The target is the sulfate transporter/antisigma-factor antagonist STAS from Bacillota.

Target sequence: MLNIKTERQKGKISFSLSGQFDMGTADILEDAVENEDLTGVQSIAFVLSKLEFIDSTGIGELIKYYRKFAGQGITMELINENPEIEEVLELIGVREIMAEN

Starting nanobody: QVQLAETGGGLVQPGGARTLSCAASESSSRPIQMGWYRQAPGKPRELVAEINLIGRAKYGDSLKGRFTISRDNAANTVNLQMNNLAPEDTALYYCNAGTLLGGEIYDYWGQGTQVTVSS

A model of the two together, with the target as the first chain:
Amino acid sequence: MLNIKTERQKGKISFSLSGQFDMGTADILEDAVENEDLTGVQSIAFVLSKLEFIDSTGIGELIKYYRKFAGQGITMELINENPEIEEVLELIGVREIMAEN
Amino acid sequence: QVQLAETGGGLVQPGGARTLSCAASESSSRPIQMGWYRQAPGKPRELVAEINLIGRAKYGDSLKGRFTISRDNAANTVNLQMNNLAPEDTALYYCNAGTLLGGEIYDYWGQGTQVTVSS
Repeated sequence: MLNIKTERQKGKISFSLSGQFDMGTADILEDAVENEDLTGVQSIAFVLSKLEFIDSTGIGELIKYYRKFAGQGITMELINENPEIEEVLELIGVREIMAEN
Repeated sequence: QVQLAETGGGLVQPGGARTLSCAASESSSRPIQMGWYRQAPGKPRELVAEINLIGRAKYGDSLKGRFTISRDNAANTVNLQMNNLAPEDTALYYCNAGTLLGGEIYDYWGQGTQVTVSS
């Protein structure tokens, strides 16, 4: 199960993810993002600190949104304090993909 | 480019045990996760178990702790230990792996191995 807490502040949206981010739950994130009006948004954060699991589908979603938001001039960041999730992101090179222009 | 080879299926009596194995052949990148799905006749395919490259595992809700997944990174192999098997566990079991290559996600599926639980 994936739960998403959405917070808006002036020009910024934060999506905090908890639970399982995988093939069975990717549509939950898609719905949460689609429910937000991006007019005037300058930055978006995905907070991964409470994720329990992420697989290739979840990672693919993050890369997809990174590219989509970059094309719209919106800065995206991944905020994460969970060392297990961070190790996955680093081992497969997600941080490096998102640092490329 | 990844080929998945499943072994270990077959006929088993109720209450019995079985280990399924899946080996990933050549790959330019290590799978982010490897795992097992199953599909019984007339039912949708469902998650059995997944294990990521750092050893964190996830299991399907209906398994009640009877199944254990493990991963051997050196052999690029995932194993599923199934205990206390019941007729409702009869299904075609598929190995699955996801990879990231060149910034793109690729999903791979094995051909499936049949497990049949019958008296």

All structures and outcomes here are computed predictions, and none has been tested by experiment.

## Step 1: L53F, I54L, G103P

In the binder's CDR2, L53 rests on target L91 and I54 on target E84, E87 and V88, while the backbone of CDR3's G103 hydrogen-bonds to target R67. What do L53F, I54L and G103P do together?

The variant is predicted to bind far more weakly and has no reliable placement. Proline may distort CDR3, or the reshaped CDR2 may fit poorly, but the effects cannot be separated.

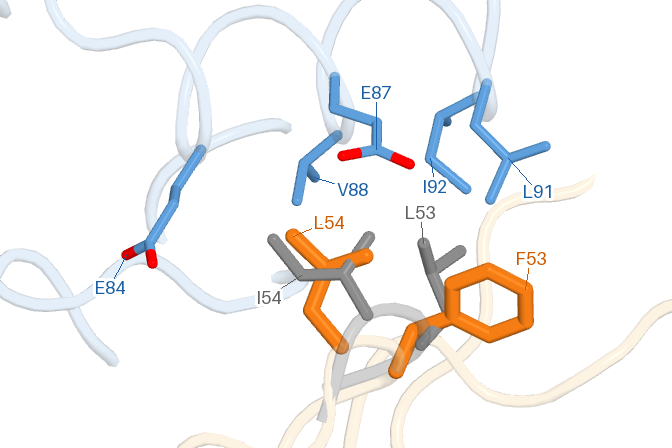
Binder I54L and L53F beside target E84, E87, V88 and L91, with old side chains gray, new ones orange and target residues blue. In every panel, a dashed line is a polar contact in that particular model; some don't hold up in repeat predictions, and the text doesn't count them.

## Step 2: G98V, I105T, D107Y

In CDR3, I105 lies against target S56 and G60, while G98 and D107 only graze S56. How does the starting design take G98V, I105T and D107Y?

Predicted binding weakens greatly, and no dependable complex emerges. Threonine puts a hydroxyl where a nonpolar side chain packed, though added bulk at the other positions could matter as much.

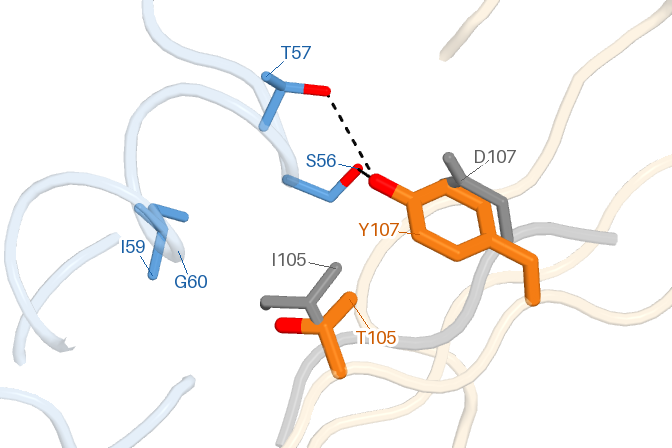
Binder I105T and D107Y with target S56, T57, I59 and G60.

## Step 3: L53M, L100W

CDR3's L100 nestles among target I63, I92 and I97, and binder L53 meets target L91. What happens with L53M and L100W?

The pair is predicted to weaken binding, leaving the binder's position uncertain. Tryptophan may be too large for the isoleucine patch, although methionine could also contribute.

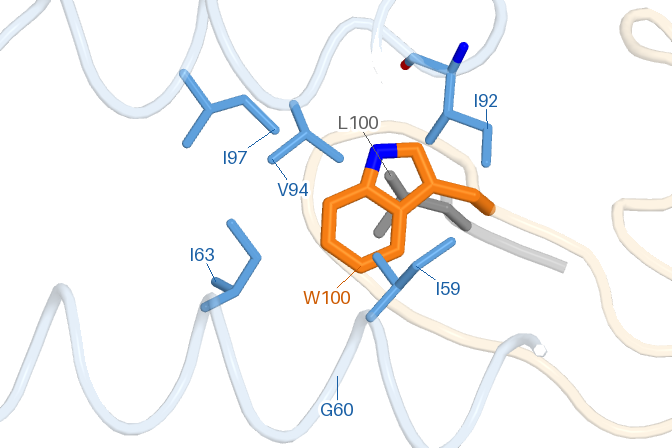
Binder L100W among target I59, I63, I92, V94 and I97.

## Step 4: R30N, T99L, G102R

Binder R30 in CDR1 and G102 in CDR3 make no lasting contact, and CDR3's T99 just brushes target S56. Do R30N, T99L and G102R matter?

This variant is predicted to bind more weakly. With no trustworthy arrangement to inspect, contacts cannot say why.

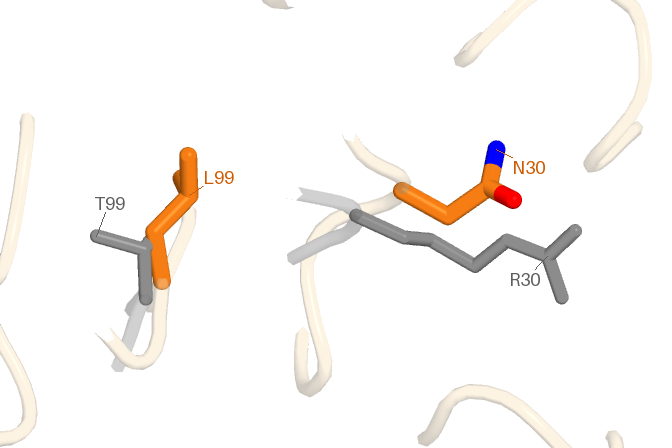
Binder R30N and T99L, overlaid on the earlier design's pose, with no target residue near enough to draw.

## Step 5: Q33K, N52I

CDR1's Q33 leans on target D55 and hydrogen-bonds to both the backbone and side chain of target S56. CDR2's N52 scarcely reaches target V88. What follows from Q33K and N52I?

They are predicted to weaken binding greatly, with no convincing placement, so the starting design remains the current lead. Lysine cannot both donate and accept hydrogen bonds as glutamine's amide does, a plausible cause that this pairing does not isolate.

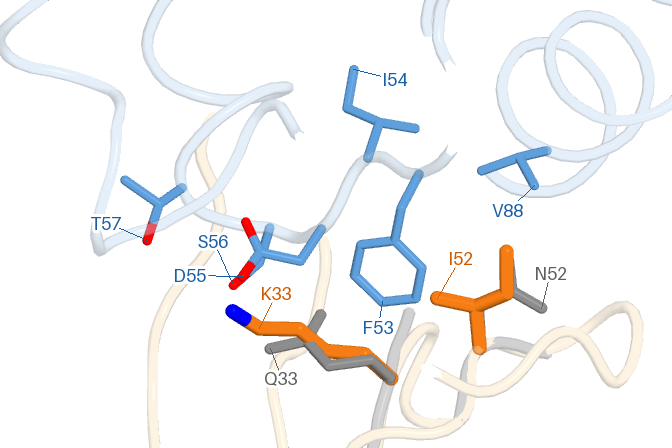
Binder N52I and Q33K, overlaid on the earlier design's pose, near target I54, D55, S56 and V88.

## Step 6: K58R

K58 in CDR2 touches target Q20 and F53 and forms a salt bridge with target D22. Does K58R, which keeps the charge, change anything?

The variant is predicted to bind more tightly and becomes the current lead. R58 keeps the salt bridge and lies against D22 and F53; its flat guanidinium group may suit the aromatic ring. Binder E50 also no longer sits near the like-charged D22, although framework Y37 loses target M23.

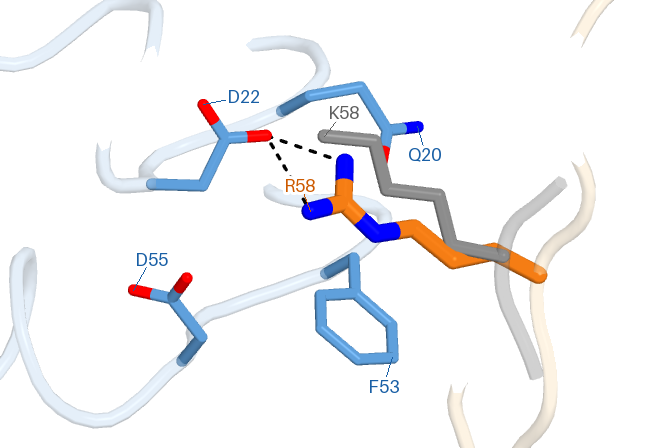
Binder K58R with target Q20, D22, F53 and D55.

## Step 7: D107K

In the current lead, CDR3's D107 has no stable target contact. What does reversing its charge with D107K do?

Predicted binding is about the same, and the substitution is not kept. K107 touches and hydrogen-bonds to target T57, binder Y37 regains target M23, and binder L53 reaches target V88 and I92. Extra contacts need not bring a net gain, perhaps because polar groups give up water to make them.

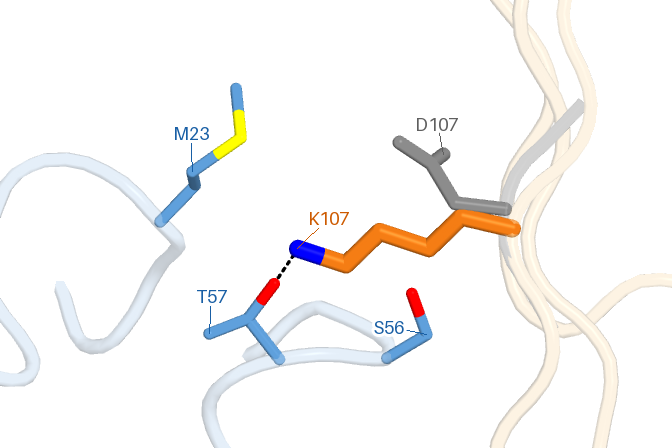
Binder D107K near target M23, S56 and T57.

## Step 8: I32V

CDR1's I32 fits against target S56, I59 and I92. How does I32V, which removes one carbon, fare?

It is predicted to weaken binding. V32 keeps S56 and I92 but misses I59, and binder G103 loses its bond to target R67, although binder L53 gains I92. The longer side chain probably fills this space better.

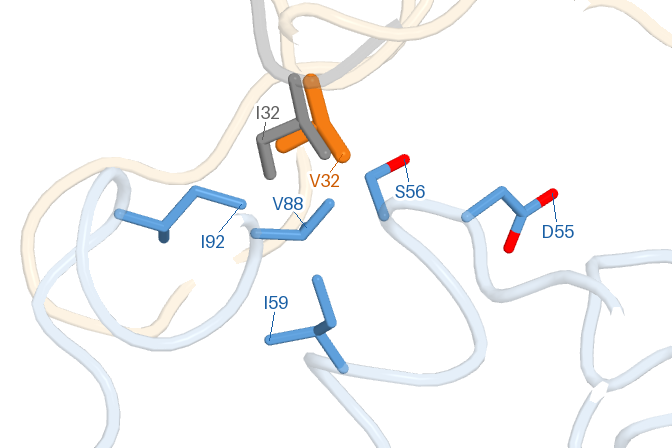
Binder I32V beside target D55, S56, I59 and I92.

## Step 9: L53I, R58I

Binder L53 contacts target L91, while R58 holds its salt bridge to target D22 and rests on target F53. What if both become isoleucine, through L53I and R58I?

The result is predicted to bind more tightly, and both substitutions carry forward. I53 spans target V88 and L91, and I58 gives up the salt bridge to lie on target Q20 and F53. Binder I32 and Y37 regain target D55 and M23 respectively, though binder E50 again approaches D22. Nonpolar packing may outweigh the lost charge pair, but neither substitution can take sole credit.

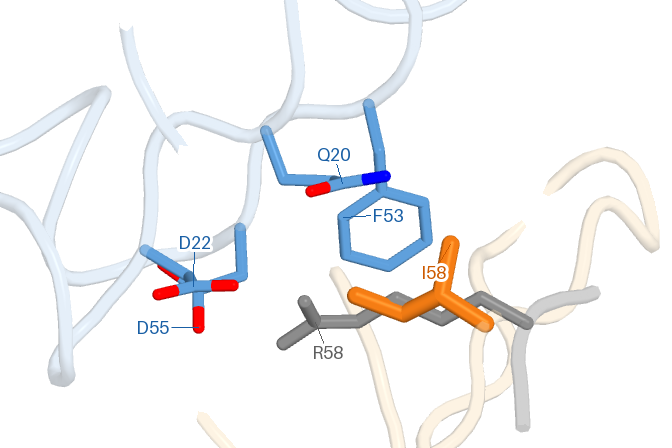
Binder R58I with target Q20, D22, F53 and D55.

## Step 10: I54V, I105V, D107K

Binder I54 touches target E84, E87 and V88, I105 touches target S56 and G60, and D107 now hydrogen-bonds to S56. What comes of I54V, I105V and D107K?

Together they are predicted to strengthen binding, and this becomes the current lead. Both valines keep their predecessors' partners, while K107 touches and hydrogen-bonds to target T57. Binder N52 gains a bond to the backbone of target I54, binder R56 settles against E84, and binder E50 stops pressing on target D55. Since D107K alone made little difference earlier, the smaller valines may allow a closer fit, perhaps together with the lysine.

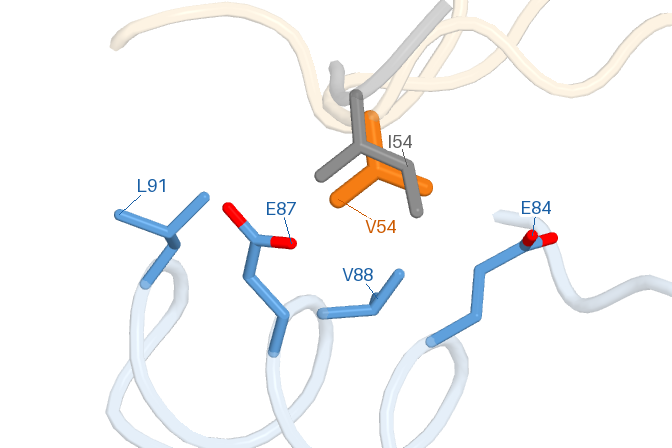
Binder I54V against target E84, E87, V88 and L91.

## Step 11: G103S

Binder G103 still bonds to target R67 through its backbone. What does adding a small side chain with G103S do?

This single substitution is predicted to weaken binding greatly. S103 loses R67 and only skims target E87 and L91, suggesting that the binder has shifted. The loop may need a backbone conformation that glycine adopts most easily.

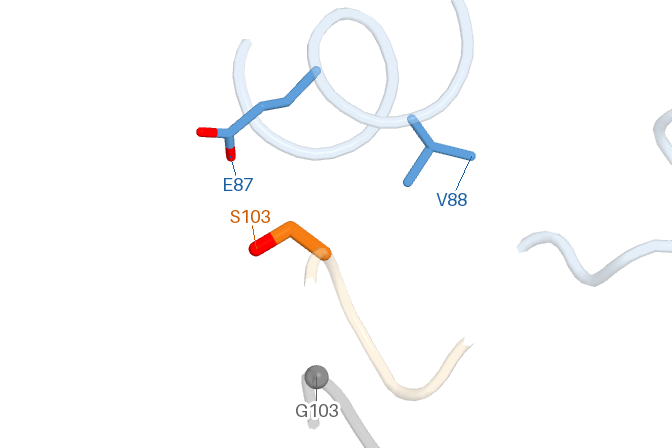
Binder G103S near target E87 and V88, with the old binder overlaid on the new pose.

## Step 12: I58K

Binder I58 lies on target Q20 and F53. How does the current lead respond to I58K, which restores the original residue?

It is predicted to bind far more weakly. K58 recovers the salt bridge with target D22 and still meets F53, but loses Q20, and framework W109 loses target M23. Lysine and arginine both form that bridge, so the differences among the three residues probably owe more to packing than to charge.

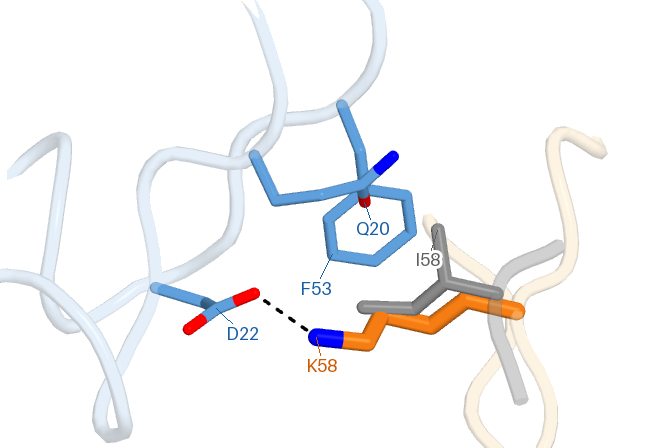
Binder I58K with target Q20, D22 and F53.

## Step 13: S29F, T99I

Neither S29 in CDR1 nor T99 in CDR3 consistently touches the target. Do S29F and T99I have any effect?

Predicted binding is weaker, though neither new residue makes a lasting contact. Binder N52 loses its bond to target I54, binder R56 leaves target F53, and binder E50 presses on target D55 again. The effect seems indirect, possibly through loop shape.

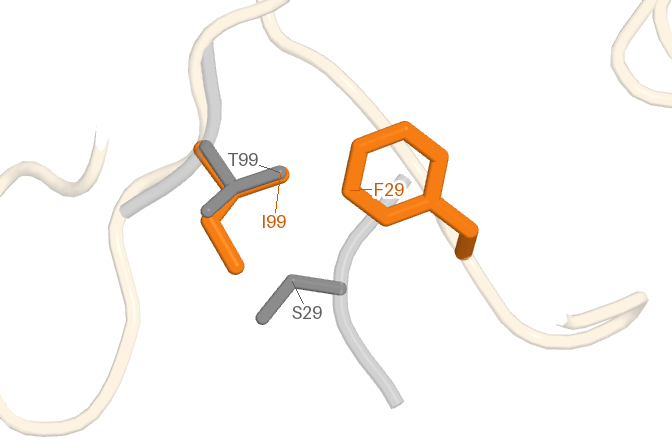
Binder T99I and S29F, with no target residue close enough to show.

## Step 14: K107Y

Binder K107 rests against target T57 and hydrogen-bonds to it. What happens when K107Y puts a ring there?

The substitution is predicted to weaken binding. Y107 keeps a hydrogen bond to T57 and reaches target M23, but binder L100 loses target I97 and binder V105 loses target G60. The ring may push the rest of CDR3 out of place.

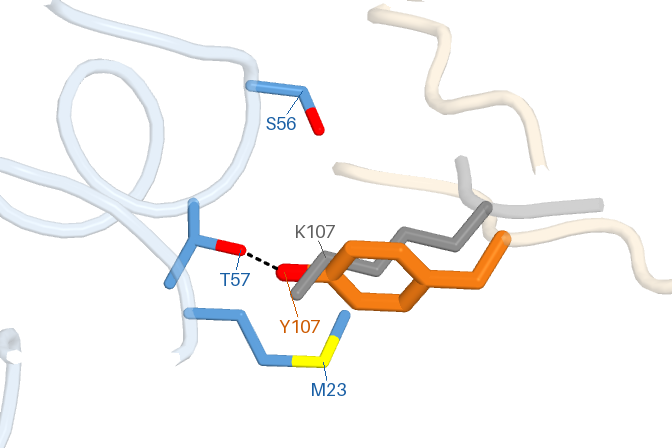
Binder K107Y near target M23, S56 and T57.

## Step 15: S29F, R56L

CDR2's R56 lies against target F53 and E84 and forms a salt bridge with the latter, while binder S29 has no regular partner. Where do S29F and R56L take the design?

Predicted binding is essentially unchanged, and the current lead stays. L56 touches E84 without the bridge. Binder I53 loses target V88 and L91, and V54 loses E84, while binder K107 gains target M23 and E50 gains target D55. The bridge appears dispensable, and tolerance of S29F here points tentatively to T99I in step 13.

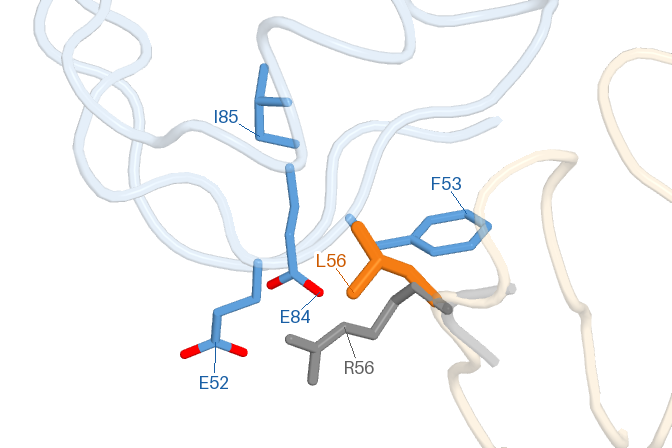
Binder R56L with target E52, F53, E84 and I85.

## Step 16: E50V, L100I, G103Y

CDR2's E50 sits near the like-charged target D55. Binder L100 contacts target I63, I92 and I97, and G103 bonds to target R67. What is the net effect of E50V, L100I and G103Y?

The variant is predicted to bind more weakly. V50 meets target F53, I100 moves to target S56 and I59, and Y103 lies on I63, R67 and I97 while hydrogen-bonding to target E100. CDR2 loses packing against target V88 and E84. These rearrangements may cost more than removing the repulsion returns, but no substitution is isolated.

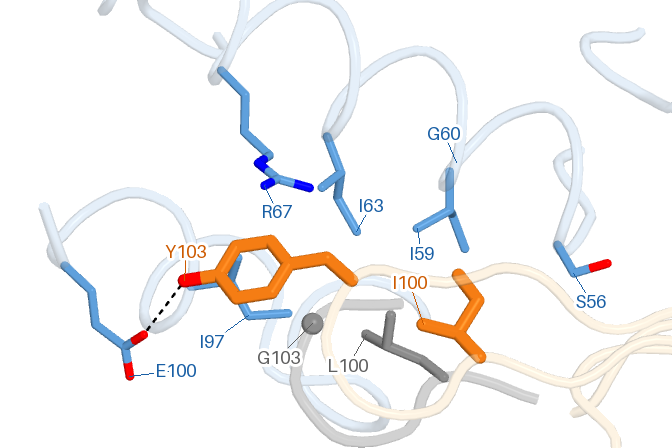
Binder L100I and G103Y with target S56, I59, I63, R67, I97 and E100.

## What the target wants

The best design overall comes from step 10 and is predicted to bind far more tightly than the start. Relative to that start, it carries L53I, I54V, K58I, I105V and D107K.

Final sequence: QVQLAETGGGLVQPGGARTLSCAASESSSRPIQMGWYRQAPGKPRELVAEINIVGRAIYGDSLKGRFTISRDNAANTVNLQMNNLAPEDTALYYCNAGTLLGGEVYKYWGQGTQVTVSS

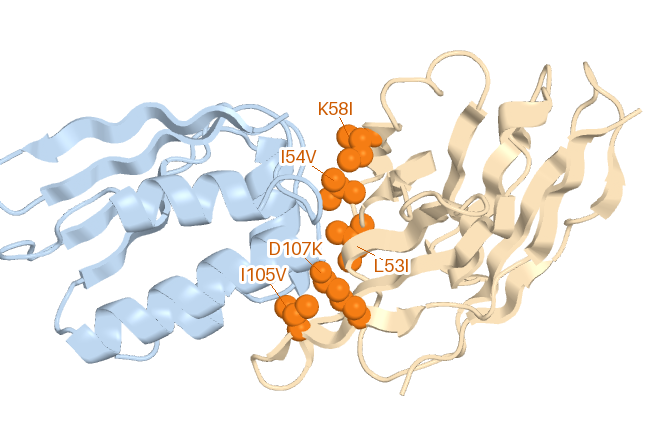
The final complex, with the target pale blue, the binder pale orange and side chains that differ from the start as orange spheres.

The predictions favor aliphatic side chains of well-matched size: binder I32 against target S56 and I92, I53 and V54 along the target helix from E84 to L91, I58 on target Q20 and F53, L100 among the target's isoleucines, and V105 over target S56 and G60. Framework aromatics Y37 and W109 cover target M23.

Around these, the favored design keeps polar links from binder Q33 to target S56, N52 to the backbone of target I54, K107 to target T57, and the G103 backbone and acidic E104 to target R67. Salt bridges from binder positions 56 and 58 appear optional.

The clearest changes to avoid in the binder, each predicted to weaken binding on its own, are serine at 103, lysine at 58, valine at 32 and tyrosine at 107. Replacing Q33 or L100, or enlarging T99, also looks unfavorable, though that evidence comes only from combined substitutions.